Interviewer: The target is a DUF2203 family protein from a SAR202 cluster bacterium, possibly a single domain of it: MFTLDGAQNLIPFLKEICSSISPLRNKVKDLNVEIKTLQIRMQGNGGAASHNHLDKLNSDLKSTVTKINEKISDIEAKGIIIKSIDPGLFDFEYVKDGREVYLCWKEGEDNIAYWHEKDTGFAGREKL

The starting design is a 63-residue minibinder: SDDFLIQILVDKLVFLMELIKEARDSDPDPDEKEEARIELDREFIKLLRLAARAIEKEEREAQ

The predicted pose of the binder on its target:
């Protein structure tokens, strides 16, 4: 369970993580294109330089995938429920007037300003 | 091999990134689009974890 102040203190962390994941996603897309392009050129006999380049691209791809997963795990390790990552949408377990609800934050919002019942989701968000 | 599995999983991740982008960019009822995008993002996170596990397994086996 979070307090409102405790969840608000995590919003700068979420803003930073969301902004850091976007270029990593773009890097995965770009590396995937480069790898496929090089693989097509190497049909037949690729030279040693081409095989070394492909190895580096694959290593970079694997490292990038691992980095994104680590950032997602960092969010979950703080007890934050991830609903979406592009754009980010996060729920925090909270008690409001003796009932368990979610505080809700979406990437682009300044801070936490909404809550919803556990069964209504984002569409049922109400202003705090 | 783990390389082939990793390549398949990354292809699926890139495809999902494009579907998520299309869902975000198309002309919207915001609530309806949010649910569809949330489901696609849930699949993205599942596949990302599978890819990361496959990479870790490959790295352990290579020493």

Where do they meet?

Designer: The binder's first helix lies along target residues R25 to Q39. Its second crosses the target's K62 to E76 helix and the strand and loop from K83 to L89. All structures and binding outcomes here are computed, and none is measured.

Interviewer: What does D11->N/E34->V/D41->N do to the binder?

Designer: It is predicted to be harmless, but the start stays the best design so far. Salt bridges to target K36 and K106 go, while N41 keeps the aspartate's hydrogen bonds to target S84 and the I85 and D86 backbone.

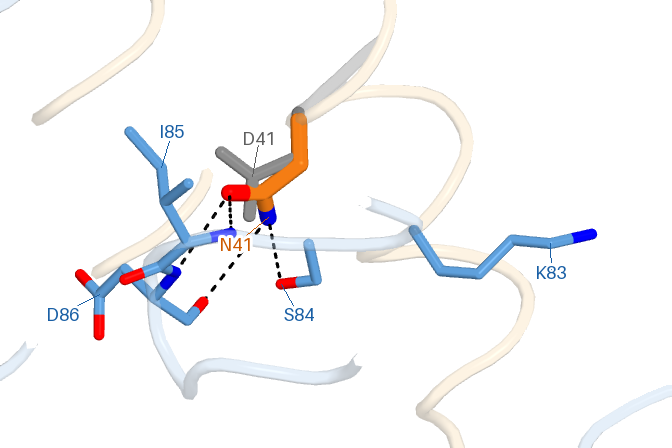
D41->N beside target S84, I85 and D86, with the old side chain gray, the new one orange and the target blue. In every panel, a dashed line is a polar contact in that particular model; the text follows the consensus of the predictions, so the two can differ.

Interviewer: And V14->A/E18->Y/I38->T?

Designer: Predicted binding is weaker. A14 no longer reaches target K29, T38 loses target L89, and Y18 finds no partner. Shrinking two hydrophobic side chains probably loosens the fit.

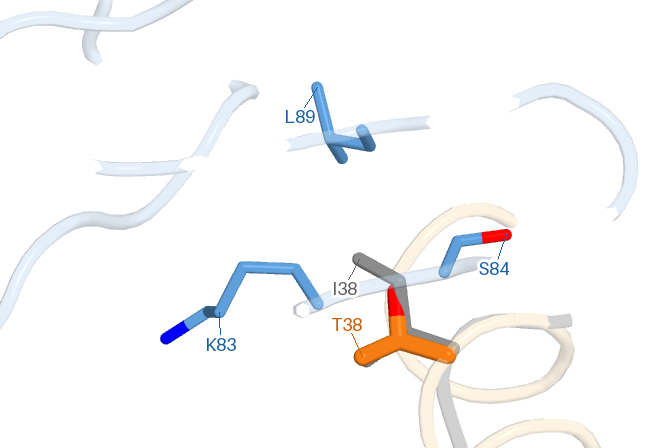
I38->T near target K83, S84 and L89.

Interviewer: How about V10->R/E18->D/L48->T?

Designer: Predicted affinity decreases sharply, despite a new hydrogen bond from R10 to target N32 and a salt bridge from D18 to target K29. The cost may come from placing polar groups against hydrophobic target residues: R10 by L61, and T48 by I68 and I72.

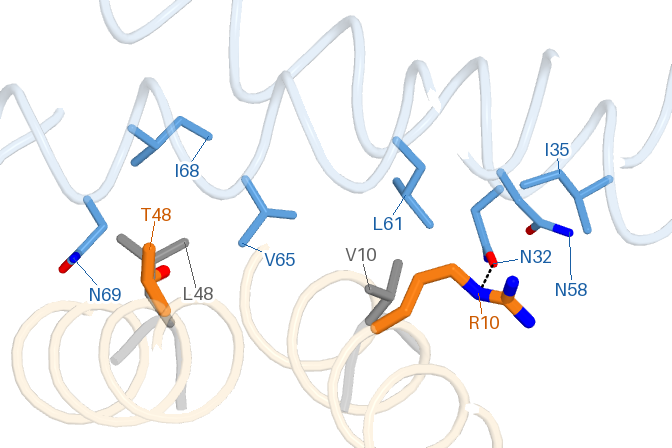
V10->R/L48->T with target N32, L61, I68 and N69.

Interviewer: Next is Q7->A/E18->L/R49->W.

Designer: Predicted binding hardly moves. Position 7 gives up its hydrogen bond to target Q39, and position 49 its salt bridge to target E76, so neither seems essential.

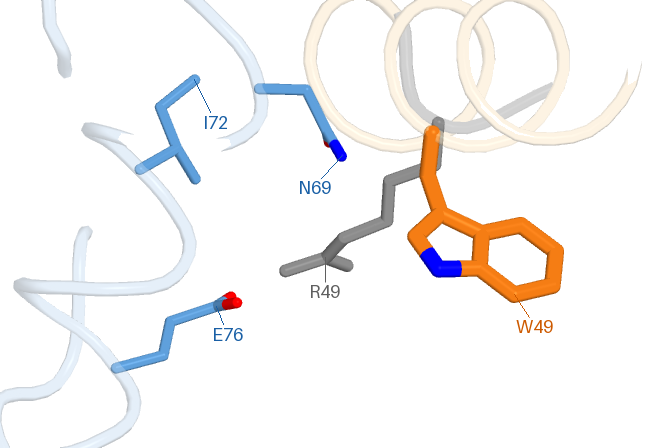
R49->W near target N69, I72 and E76.

Interviewer: What about R24->L/I38->L/A51->L?

Designer: That is a poorer predicted binder. L38 adds contact with target S84 and L51 rests on target V65, but L24 cannot form a salt bridge with target D86. Binder R37 and D41 also lose their bonds to the D86 backbone, so a looser hold on that loop may be responsible.

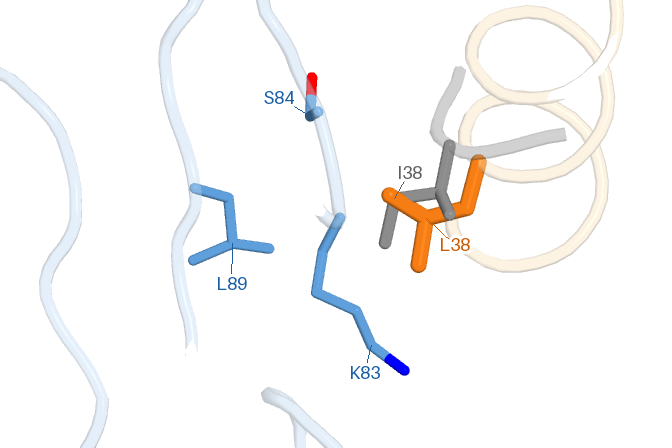
I38->L beside target K83, S84 and L89.

Interviewer: And R24->K/R49->S/I55->D?

Designer: It is expected to be a much weaker binder. K24 still pairs with target D86, while S49 loses target E76. I suspect D55 most, since it replaces a hydrophobic contact on target V65 with a charge.

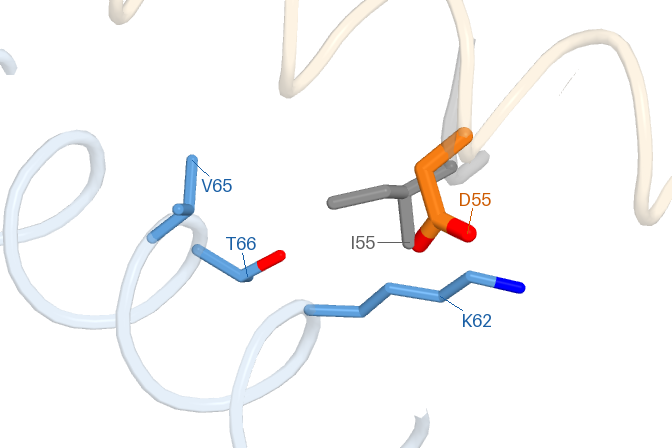
I55->D near target K62, V65 and T66.

Interviewer: How does R37->K/L48->Y/E58->K fare?

Designer: It is predicted to be very harmful. K37 drops the arginine's hydrogen bonds to target S84 and D86, the bulky Y48 loses target N69, and K58 faces target K62 with a like charge. Any of these could contribute.

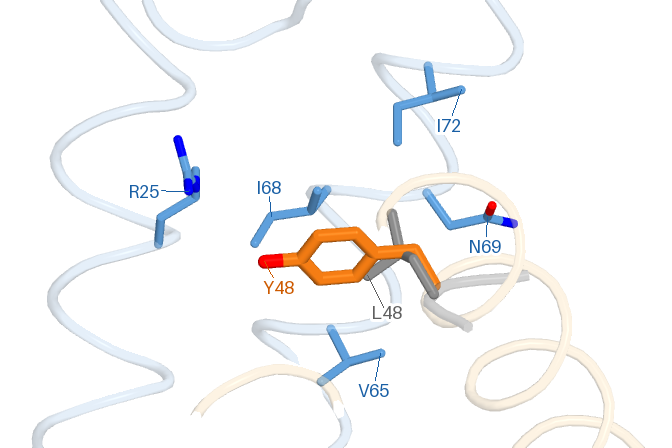
L48->Y among target V65, I68, N69 and I72.

Interviewer: What of R24->F/D31->E/A51->V?

Designer: Predicted affinity decreases. F24 loses target D86 and E31 loses target A123. The contact V51 gains with target V65 apparently does not compensate.

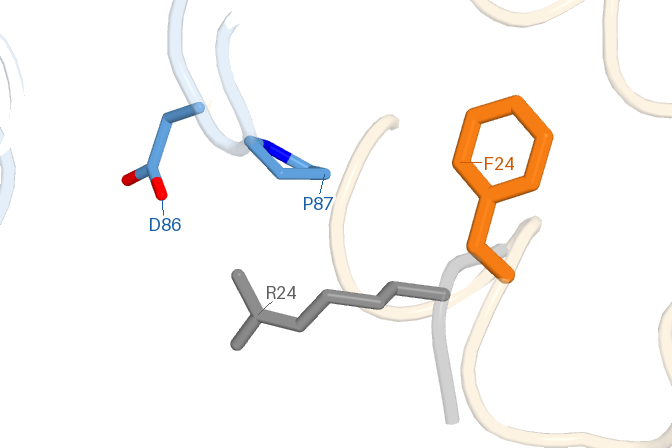
R24->F near target D86 and P87.

Interviewer: And R37->M/D41->N/L48->I?

Designer: Predicted binding is stronger, and this becomes the best design so far. M37 only grazes the target loop, N41 keeps the hydrogen bonds there, and I48 still sits on target I68 and N69. A neutral amide may suit the neighborhood of acidic target D86, but D41->N came earlier without a gain, so it cannot take sole credit.

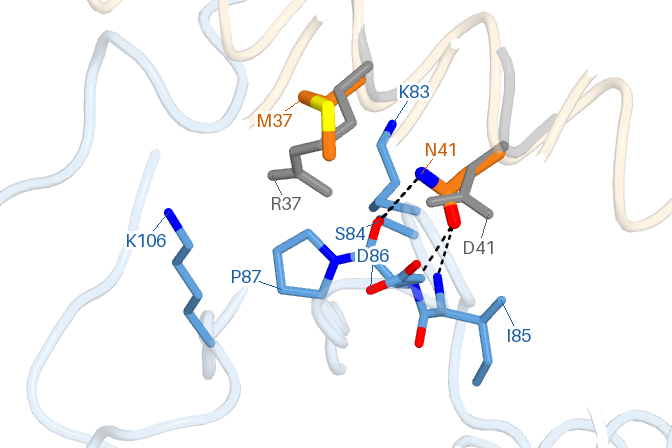
D41->N/R37->M by target S84, I85, D86 and P87.

Interviewer: From there, Q7->T/V14->I/M17->E?

Designer: The result is a poorer predicted binder. T7 is off the interface, and I14 keeps the valine's partners. E17 gains a salt bridge to target R25 but leaves target V28, whose hydrophobic contact may be worth more.

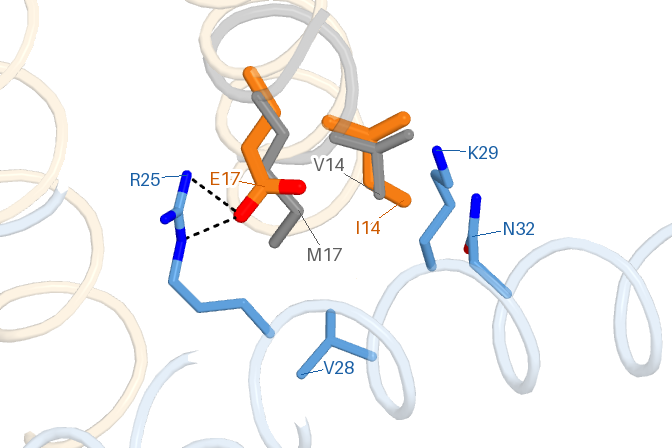
V14->I/M17->E against target R25, V28, K29 and N32.

Interviewer: What about Q7->I/V10->Y/N41->M?

Designer: Predicted binding is far weaker, and the binder cannot be placed reliably, so its contacts are unknown. Methionine lacks the amide that bonded to the target loop, and tyrosine may be too large beside target N32 and L61.

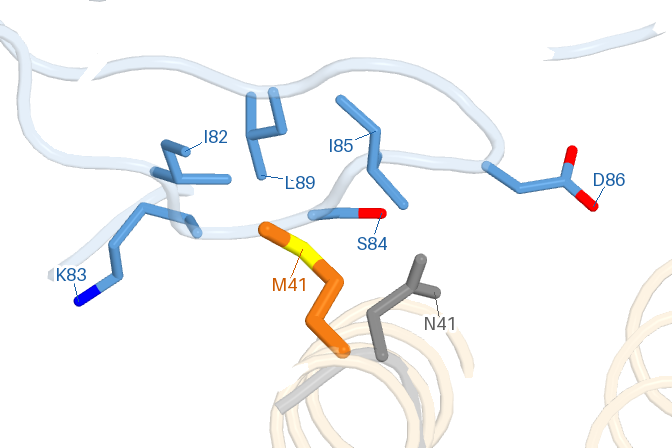
N41->M laid onto the earlier design's pose, near target S84, I85 and D86.

Interviewer: And E34->I/K57->E/E58->Q?

Designer: It is predicted to be harmless, with no gain to carry forward. I34 trades the salt bridge to target K106 for contact with target L89, Q58 hydrogen-bonds to target K62, and position 57 stays clear of the target.

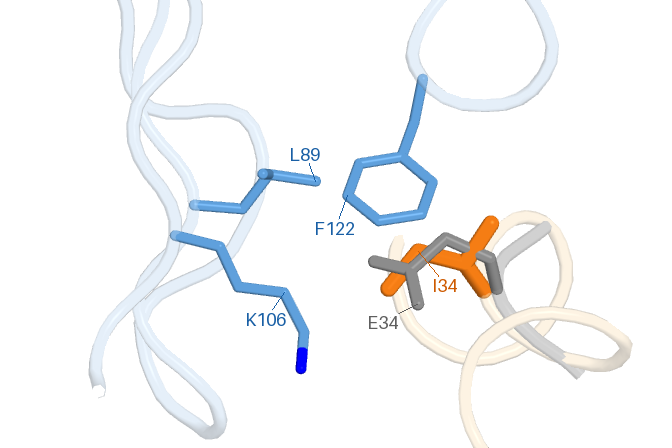
E34->I near target L89, K106 and F122.

Interviewer: How about P28->L/R42->Q/R49->K?

Designer: Predicted affinity increases, making this the best design so far. L28, in the binder's loop, makes no lasting contact, and K49 preserves the salt bridge to target E76. Q42 is the likeliest contributor: it hydrogen-bonds to the backbone of target I82 and K83, and removes a positive charge near that lysine.

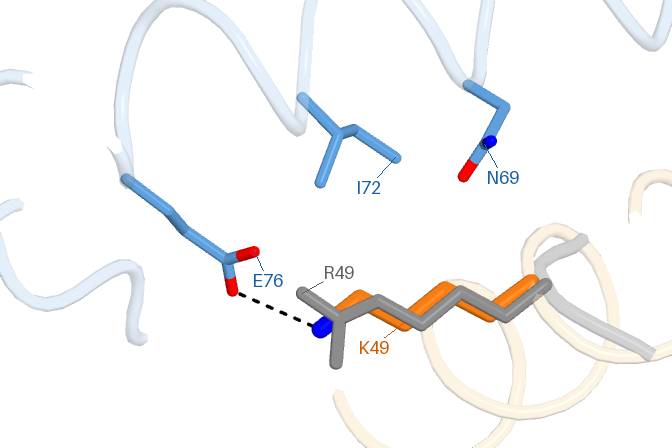
R49->K beside target N69, I72 and E76.

Interviewer: Then D11->E/Q42->M/I55->E?

Designer: This is expected to be a weaker binder. E11 keeps the salt bridge to target K36 but loses target N32. M42 gives up the backbone hydrogen bonds, and E55, like the earlier aspartate, loses target V65.

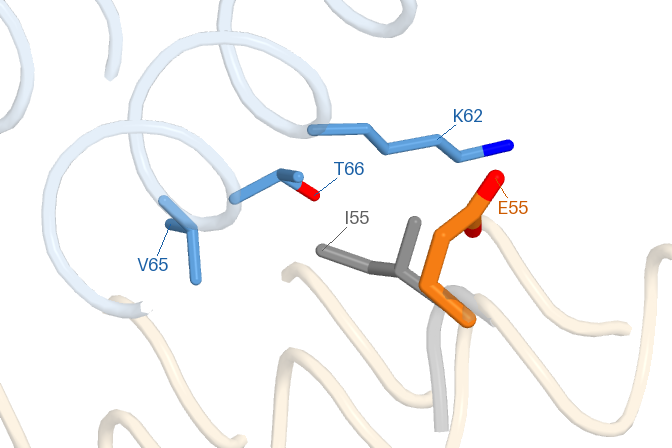
I55->E near target K62, V65 and T66.

Interviewer: And I8->A/E34->V/K57->E?

Designer: Predicted affinity is about unchanged. Positions 8 and 57 lie off the interface, and V34 keeps target F122 while losing target K106, again suggesting that salt bridge is optional.

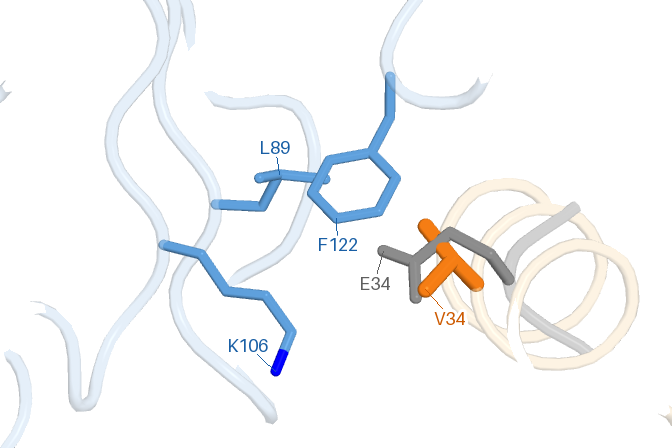
E34->V near target L89, K106 and F122.

Interviewer: What does D3->Q/V14->I/K49->S do?

Designer: It leaves predicted binding level. Q3 hydrogen-bonds to target N58 and K62, I14 also reaches target V28, and S49 lets go of target E76. Tolerance of I14 and S49 here points toward their companion mutations, such as M17->E and I55->D, in the earlier losses.

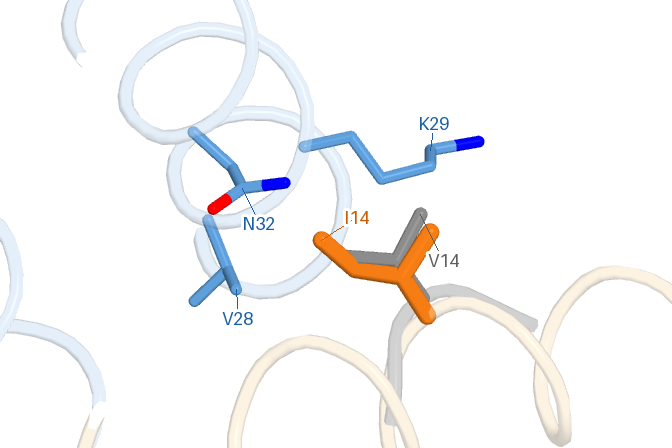
V14->I against target V28, K29 and N32.

Interviewer: And F44->W/I48->Y/I55->E?

Designer: Predicted affinity falls steeply. W44 keeps target R25 and I85, but Y48 shifts from target N69 and I72 toward V65, which E55 abandons. Tyrosine at 48 and an acid at 55 have both accompanied losses before, so both are suspect.

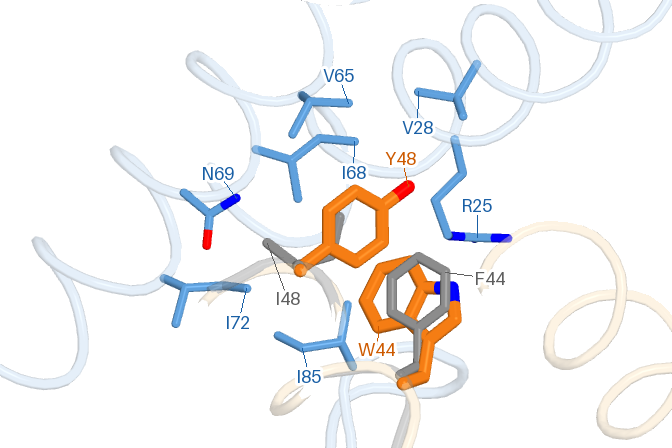
I48->Y/F44->W with target R25, V65, I68, I72 and I85.

Interviewer: How about E34->A/F44->I/E58->F?

Designer: It is predicted to be harmless. The salt bridges to target K106 and K62 go, and I44 only brushes target I85. The contacts do not explain why this costs so little.

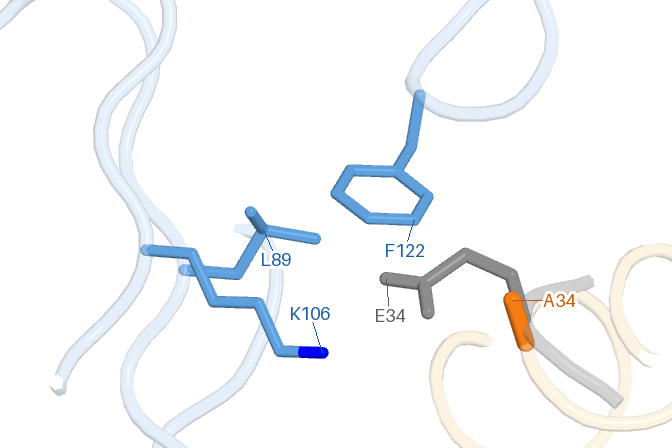
E34->A near target L89, K106 and F122.

Interviewer: And F44->L/K49->F/A51->V?

Designer: Predicted binding is much the same, so nothing is kept. L44 holds target I85 but loses R25, F49 loses target E76, and V51 meets target V65. Since V51 is tolerated here, its earlier loss more likely came from R24->F or D31->E.

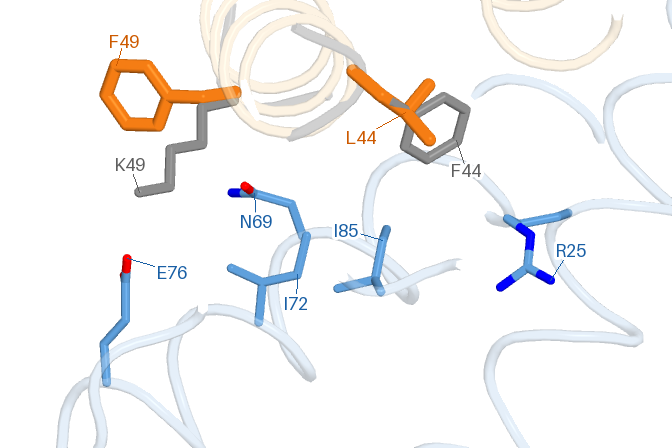
F44->L/K49->F with target R25, N69, E76 and I85.

Interviewer: Which design is best overall?

Designer: The one carrying P28->L/R37->M/D41->N/R42->Q/L48->I/R49->K. It is a better predicted binder than the start, with a confidently modelled interface: SDDFLIQILVDKLVFLMELIKEARDSDLDPDEKEEAMIELNQEFIKLIKLAARAIEKEEREAQ

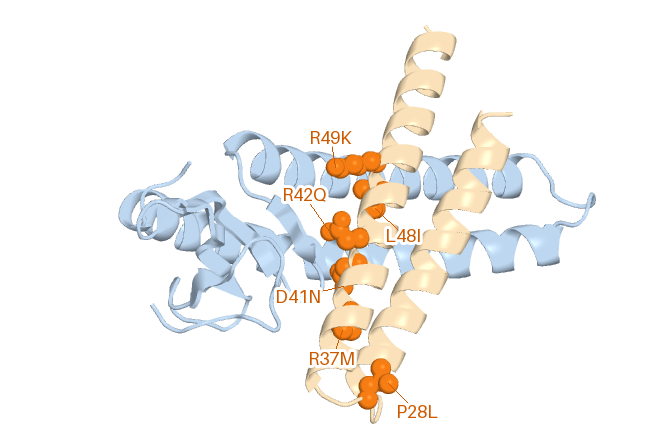
The final complex, with the target pale blue, the binder pale orange and side chains that differ from the start as orange spheres.

Interviewer: So what does this target want from a binder?

Designer: The predictions favor polar groups along the target's I82 to D86 stretch: asparagine at binder position 41 and glutamine at 42 for backbone hydrogen bonds, and arginine at 24 for D86. Around them, they favor moderately sized hydrophobic side chains: V10 on target L61, valine or isoleucine at 14, M17 on target V28, I38 on target L89, I45 and I48 by target I72, and I55 on target V65. Positions 34, 49 and 58 can lose their salt bridges, and 44 accepts leucine or isoleucine.

They disfavor acids at 17 and 55, arginine or tyrosine at 10, threonine or tyrosine at 48, methionine at 41 or 42, and a positive charge facing target K62. The mutations always came in groups, so each single-position preference remains an inference.